# Side-chain swaps in a nanobody against an HxlR family regulator

The target was a DNA-binding HxlR family transcriptional regulator from Methanococcus maripaludis.

Target sequence: MILKLINKKHVKEILYLLNSADELYFAEICKNIPEAHNGSINRTLQELYDFKMVSKREEGTTKLSKTFYSISILGMESLKFYELEEKLEEKYCTNGPII

Starting nanobody, numbered sequentially along the chain: QVQLVESGGGLVQVGGSLRLSCVVSGSIFRYVTIGWYRQAPGKRREMVADITKNGSTEYAGSVKGRFTISRDNAKKTSYLQMNNVKPEDTGVYYCRLKFYRSYWGQGTQVTVSS

Predicted starting complex, target first:
Amino acid sequence: MILKLINKKHVKEILYLLNSADELYFAEICKNIPEAHNGSINRTLQELYDFKMVSKREEGTTKLSKTFYSISILGMESLKFYELEEKLEEKYCTNGPII
Amino acid sequence: QVQLVESGGGLVQVGGSLRLSCVVSGSIFRYVTIGWYRQAPGKRREMVADITKNGSTEYAGSVKGRFTISRDNAKKTSYLQMNNVKPEDTGVYYCRLKFYRSYWGQGTQVTVSS
């Protein structure tokens, strides 16, 4: 199931972003993935939360709240799949980078 | 969309100095590692220097002690200071932004002449 989830649209971008930034609220995440619709990012964050790849916390008043996201240990470890893919492609599928 | 633009290349004499710049569009700059790579004619593109978001640096052995990588988050710019250049430093220099994928600039030519 991990491989199925991490291959979904925008999951790679979200996990790398949260790993880099420690903690971001929803609007900051959307700002840094401008090619994605906000609703798509929201659904993807919920899937990652349900699978325990990200954590979330609420902050603010009852009228105004912000949901903050951070990467979990499972999320951080899952990045190793992307790193291995890149290494294998570099080693066995090409002799050098192409612009 | 993230874009990288290198500048500062040109002709430099052996033993001289040159500073390259890479300006990055997008707020993602402050969260990612920036690298400089070079490619000489007939050779593979090789790593020259990397700098992490926290300022930690790594260098290829062939340039250590001569080149210095830096970054300015406010200007979204990485610099490569090239000192005591050698003929083997001739090539096209590319900056690389490592995010969920690699983004590359178009490159800037450096030619070391005697």

All structures and binding outcomes described here were predicted by computer, and none was measured.

## F99M

The first candidate replaced F99, a CDR3 residue resting against target Y16 and L17, with methionine. Its predicted interface was worse than that of the working design, at this point the starting nanobody. The complex could not be modelled reliably. Methionine is hydrophobic but flexible, and may have offered this patch too little fixed shape.

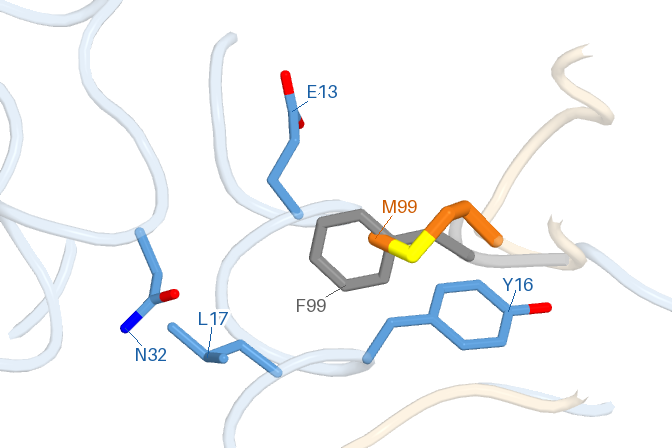
F99M laid onto the earlier pose, with the old side chain in gray, the new one in orange, and target E13, Y16, L17 and N32 in blue. Dashes in these pictures mark polar contacts in a single prediction; the text counts only contacts that most of the models share.

## S27G

In CDR1, S27 formed a hydrogen bond with target N32. With glycine there, predicted binding deteriorated, and no dependable arrangement of the two proteins emerged. Removing the hydroxyl probably cost that bond, and glycine may also have loosened the loop.

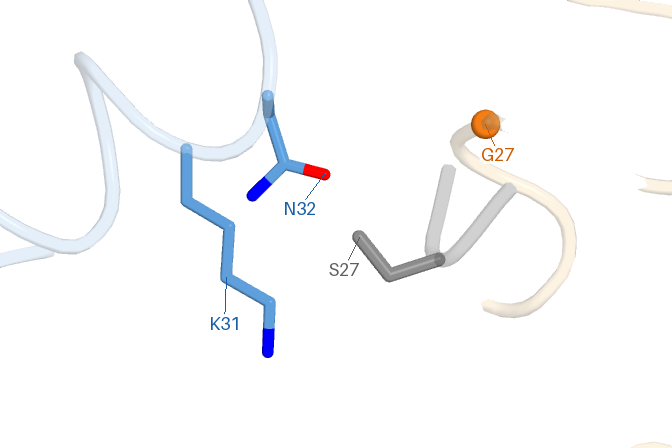
S27G superimposed on the earlier pose, beside target K31 and N32.

## S102G

S102 in CDR3 had no persistent contact with the target. Changing it to glycine seemed to disfavor complex formation, and left the nanobody's placement uncertain. No lost contact explained this, although a more mobile CDR3 might have.

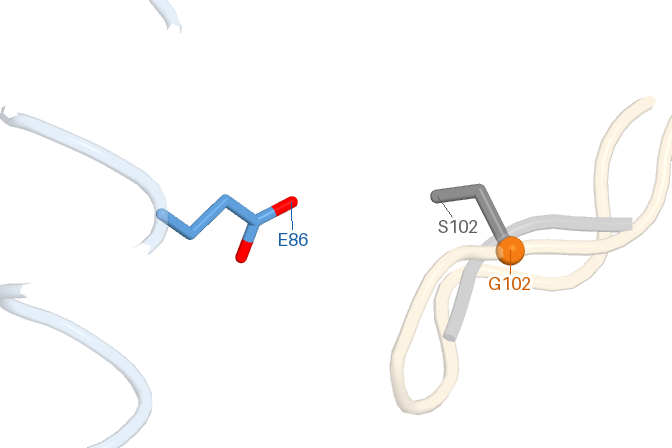
S102G overlaid on the earlier pose, with target E86.

## Y100L

The CDR3 residue Y100 lay against target K12, E13 and Y16 and hydrogen-bonded to K12 through its own backbone. Leucine in its place worsened predicted binding. No trustworthy complex was obtained, which suggested that a smaller aliphatic group could not cover the surface spanned by the ring.

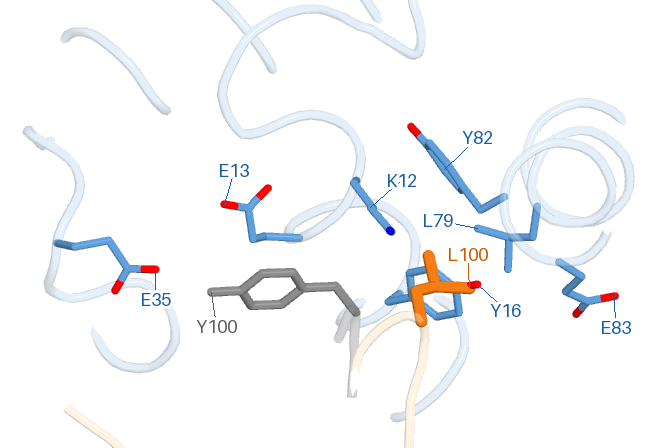
Y100L laid onto the earlier pose, with target residues including K12, E13 and Y16.

## K53S

This swap shortened K53 in CDR2, which donated a hydrogen bond to the backbone of target S20. The candidate's computed interface was poorer than the working design's, and its position on the target was unresolved. Serine can also donate a hydrogen bond, but was probably too short to reach.

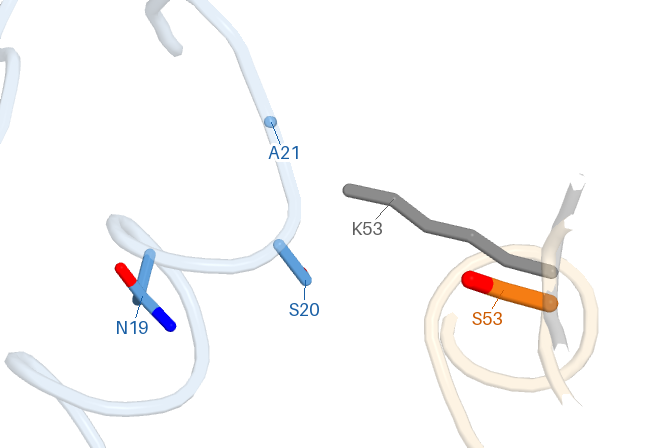
K53S near target N19, S20 and A21.

## Y103W

Y103, at the end of CDR3, made no lasting contact with the target. With tryptophan there, predicted binding improved, and this candidate became the working design.

W103 made no lasting contact either, but the nanobody shifted on the target. Its F99 gained contact with target S20, and its Y100 gained a hydrogen bond to the backbone of target N32, while Y31 in CDR1 lost its backbone hydrogen bond to S20. The benefit was presumably indirect, perhaps arising from how the larger ring supported the loop.

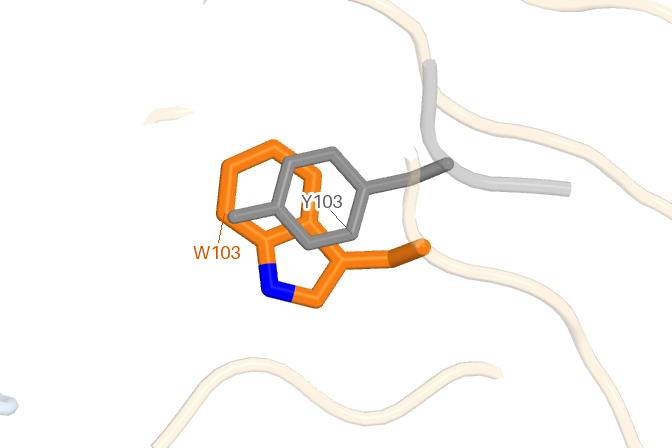
Y103W, with no target residue close enough to be drawn.

## V32A

The nanobody's V32, in CDR1, also lacked a steady contact with the target. Trimming it to alanine seemed to leave complex formation essentially unaffected, and the swap was not kept. A32 likewise made no regular contact. The bond from Y100 to the backbone of target N32 disappeared, which suggested that it contributed little.

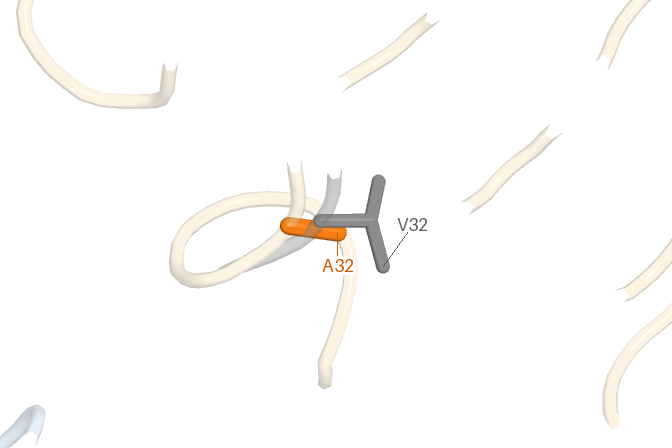
V32A, with no target residue within drawing range.

## Y100W

Tryptophan next replaced Y100, which lay against target K12, E13 and Y16 and bonded to the backbone of N32. Predicted binding improved, and the working design now carried Y100W/Y103W.

W100 touched the same three residues, with a backbone hydrogen bond to K12 in place of the bond to N32. Lysine and glutamate have hydrocarbon stems beneath their charged tips, and the broad indole probably covered these and the ring of Y16 more fully.

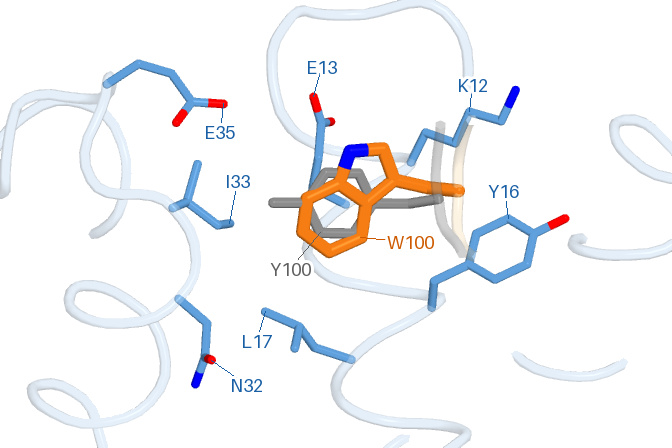
Y100W among target residues including K12, E13, Y16 and N32.

## S27Y

In the working design, S27 touched target K31 and hydrogen-bonded to both the K31 backbone and N32. Tyrosine at this position gave a worse predicted interface. Y27 leaned on K31 and N32 but formed neither bond, and the neighboring nanobody residue I28 lost contact with N32. Together with the glycine result, this suggested a need for a small side chain with a hydroxyl close to the backbone.

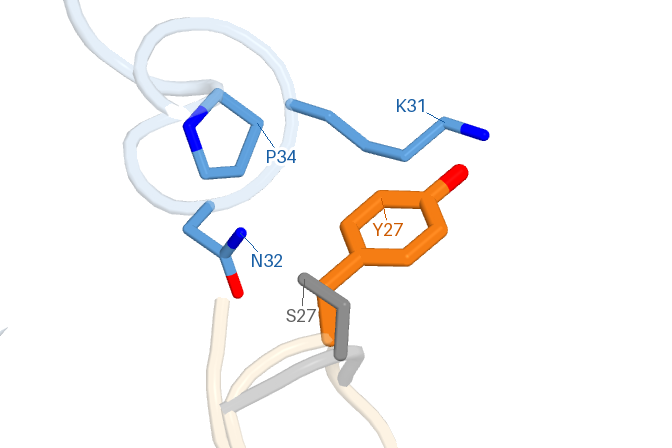
S27Y beside target K31, N32 and P34.

## F99H

Histidine was tried in place of F99, which now contacted target Y16, L17 and S20. Predicted binding deteriorated sharply. H99 retained all three neighbors and added a hydrogen bond to S20, and the nanobody's K53 also settled against S20. These additions apparently did not repay the cost of burying a polar ring against a largely hydrophobic patch.

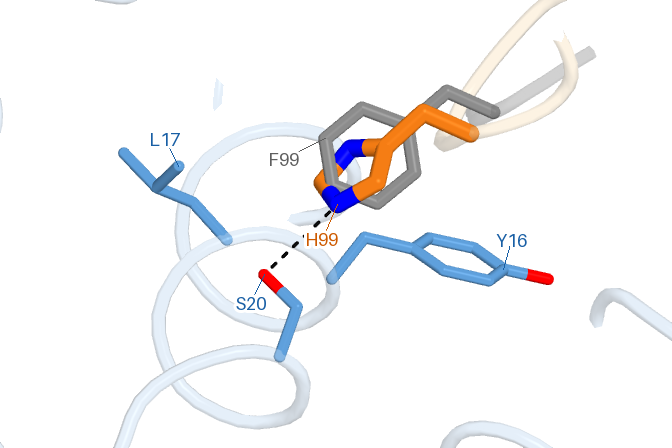
F99H against target Y16, L17 and S20.

## Y31L

Y31 in CDR1 rested on target L17 and S20. Exchanging it for leucine seemed to disfavor complex formation strongly. L31 only grazed those two residues, so hydrophobic character alone appeared insufficient without the reach and flat face of tyrosine.

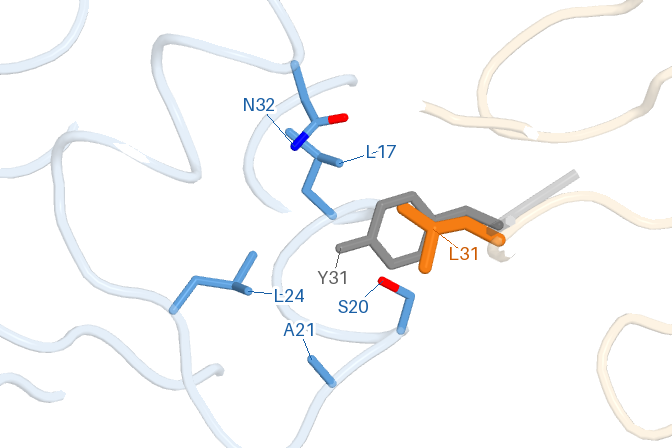
Y31L with target L17, S20, A21, L24 and N32.

## W100R

Arginine replaced W100, which covered target K12, E13 and Y16 and made a backbone hydrogen bond to K12. Predicted binding was far worse, and no credible complex was found. Arginine might in principle have paired with E13, but it would also have brought positive charge near K12 while giving up the aromatic surface.

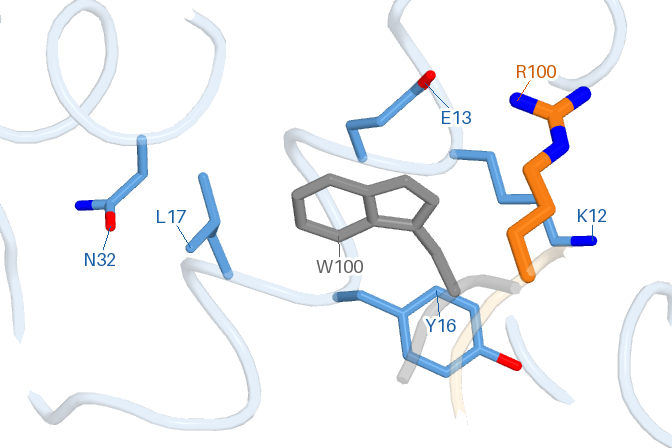
W100R superimposed on the earlier pose, with target K12, E13, Y16, L17 and N32.

## W100Q

Glutamine was then substituted for the same tryptophan lying over target K12, E13 and Y16. The computed interface was again much poorer than the working design's, with no reliable placement. Since aliphatic, charged and neutral polar residues had all fared badly here, the likeliest requirement was a large aromatic face.

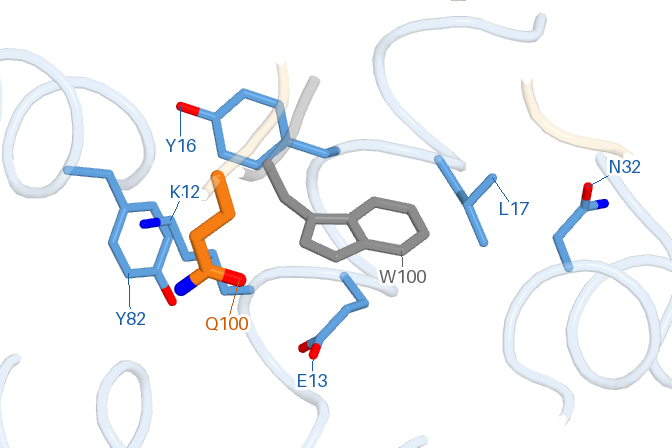
W100Q overlaid on the earlier pose, with target residues including K12, E13 and Y16.

## I28S

I28 in CDR1 sat against target N32. With serine there, predicted binding deteriorated greatly, and the bound arrangement became uncertain. The branched hydrocarbon of isoleucine may have supplied a close fit, or support for the loop, that a small polar group could not.

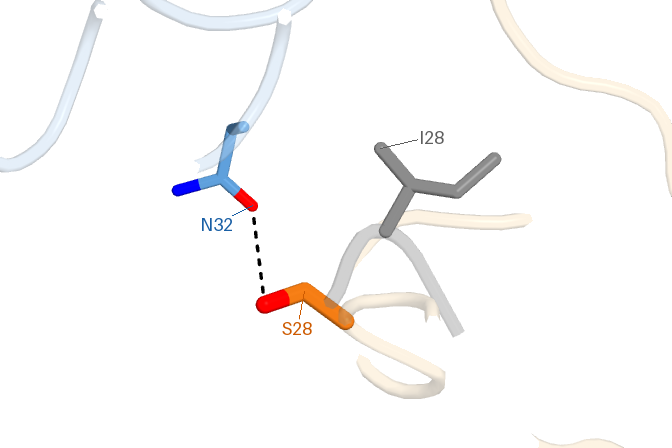
I28S beside target N32.

## I28H

The next candidate changed I28, still in contact with target N32, to histidine. This seemed to disfavor complex formation heavily. H28 formed a hydrogen bond to the backbone of N32 in place of the packing contact. Both swaps at this position thus pointed to a preference for nonpolar bulk, even beside a polar target residue.

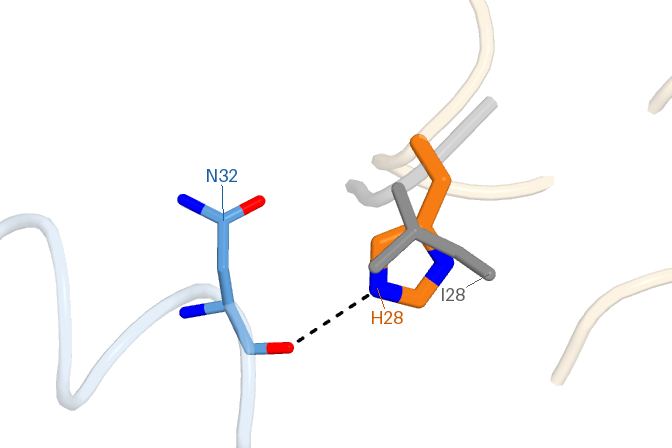
I28H next to target N32.

## K53Q

Glutamine replaced K53, the hydrogen-bond donor to the backbone of target S20. Predicted binding held about steady, and lysine was retained. Q53 made the same bond, and elsewhere the nanobody's R96 gained a salt bridge with target E86, without evident net benefit. Set beside the serine result, this suggested that reach mattered more than charge at position 53.

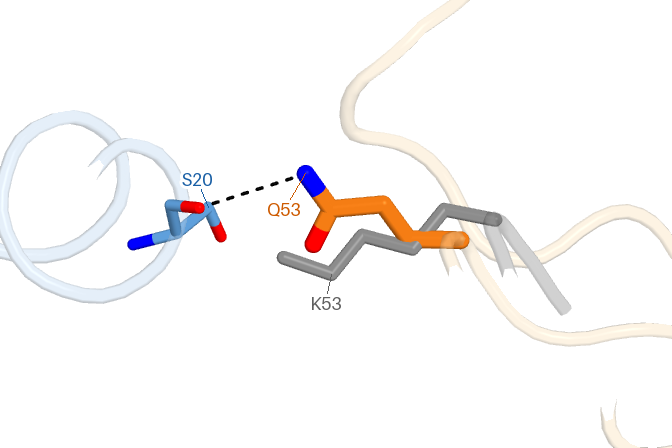
K53Q beside target S20.

## F99K

Lysine was introduced at F99, the ring lying against target Y16, L17 and S20. The predicted interface was far worse than the working design's, and the candidate had no well-defined position on the target. None of those three residues could offer an opposite charge, so burying an ammonium group there was probably costly.

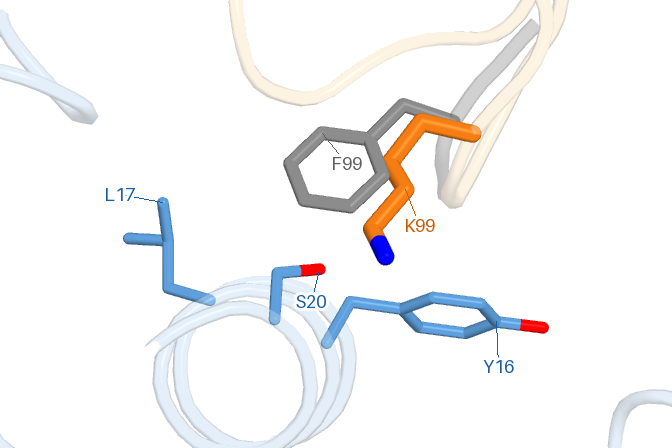
F99K laid onto the earlier pose, with target Y16, L17 and S20.

## F99L

This swap put leucine in place of F99 and its contacts with target Y16, L17 and S20. Predicted binding improved, and the swap joined Y100W/Y103W in the working design.

L99 kept contact with Y16 and L17 but not S20. The nanobody's Y31 regained its backbone hydrogen bond to target S20 and touched A21, and K53 came to rest against S20, although W100 lost its backbone bond to target K12. Leucine, more compact than phenylalanine and less flexible than methionine, may have filled the hydrophobic patch while letting CDR1 and CDR2 approach more closely.

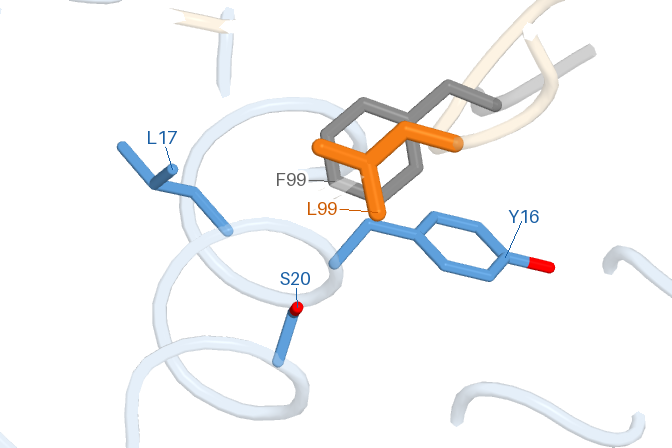
F99L against target Y16, L17 and S20.

## L99R

Arginine was tested in place of L99, which nestled against target Y16 and L17. Relative to the working design, it seemed to disfavor complex formation strongly, and no convincing bound structure resulted. As with lysine, the probable cause was a long, charged side chain at a nonpolar site.

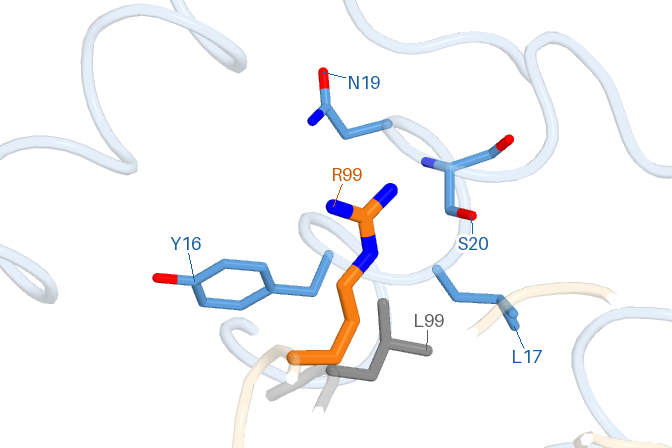
L99R superimposed on the earlier pose, with target Y16, L17, N19 and S20.

## The final design and the target's preferences

The best design carried F99L/Y100W/Y103W. Its interface was modelled with confidence, and it was predicted to bind far better than the starting nanobody.

Final sequence: QVQLVESGGGLVQVGGSLRLSCVVSGSIFRYVTIGWYRQAPGKRREMVADITKNGSTEYAGSVKGRFTISRDNAKKTSYLQMNNVKPEDTGVYYCRLKLWRSWWGQGTQVTVSS

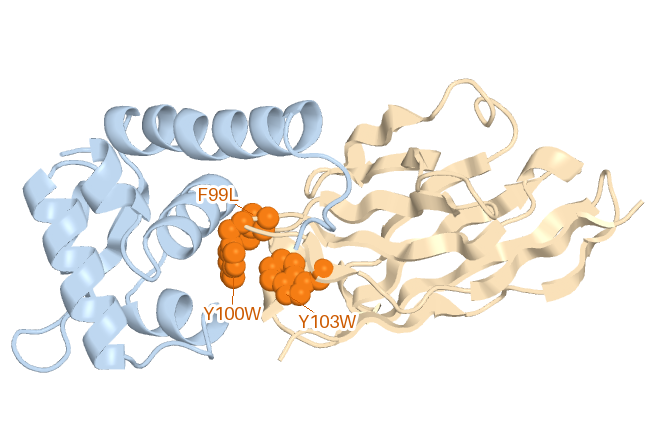
The final complex, with the target in pale blue, the nanobody in pale orange and the side chains that differ from the start as orange spheres.

The predictions favored an interface centered on the target helix running from K12 to A21. On the nanobody, position 99 called for a compact hydrophobic residue, preferably leucine, against target Y16 and L17. Position 100 called for a broad aromatic, preferably tryptophan, across target K12, E13 and Y16. Y31 supplied a second ring, touching target L17, S20, A21 and N32.

Around this core, the predictions favored a small hydroxyl at nanobody position 27 and nonpolar bulk at 28, both facing target N32, and a donor at 53 long enough to reach the target S20 backbone. The nanobody's K98 formed a salt bridge with target E86 in both the starting and final designs, but its importance was not tested. Tryptophan at 103 and serine at 102 appeared to help indirectly.

The changes to avoid, according to these predictions, were polar or charged residues at 28, 99 and 100, methionine at 99, leucine in place of the rings at 31 and 100, a short side chain at 53, glycine at 27 or 102, and a bulky ring at 27. At positions 28 and 99, a new hydrogen bond did not make up for the loss of a well-fitting hydrophobic side chain.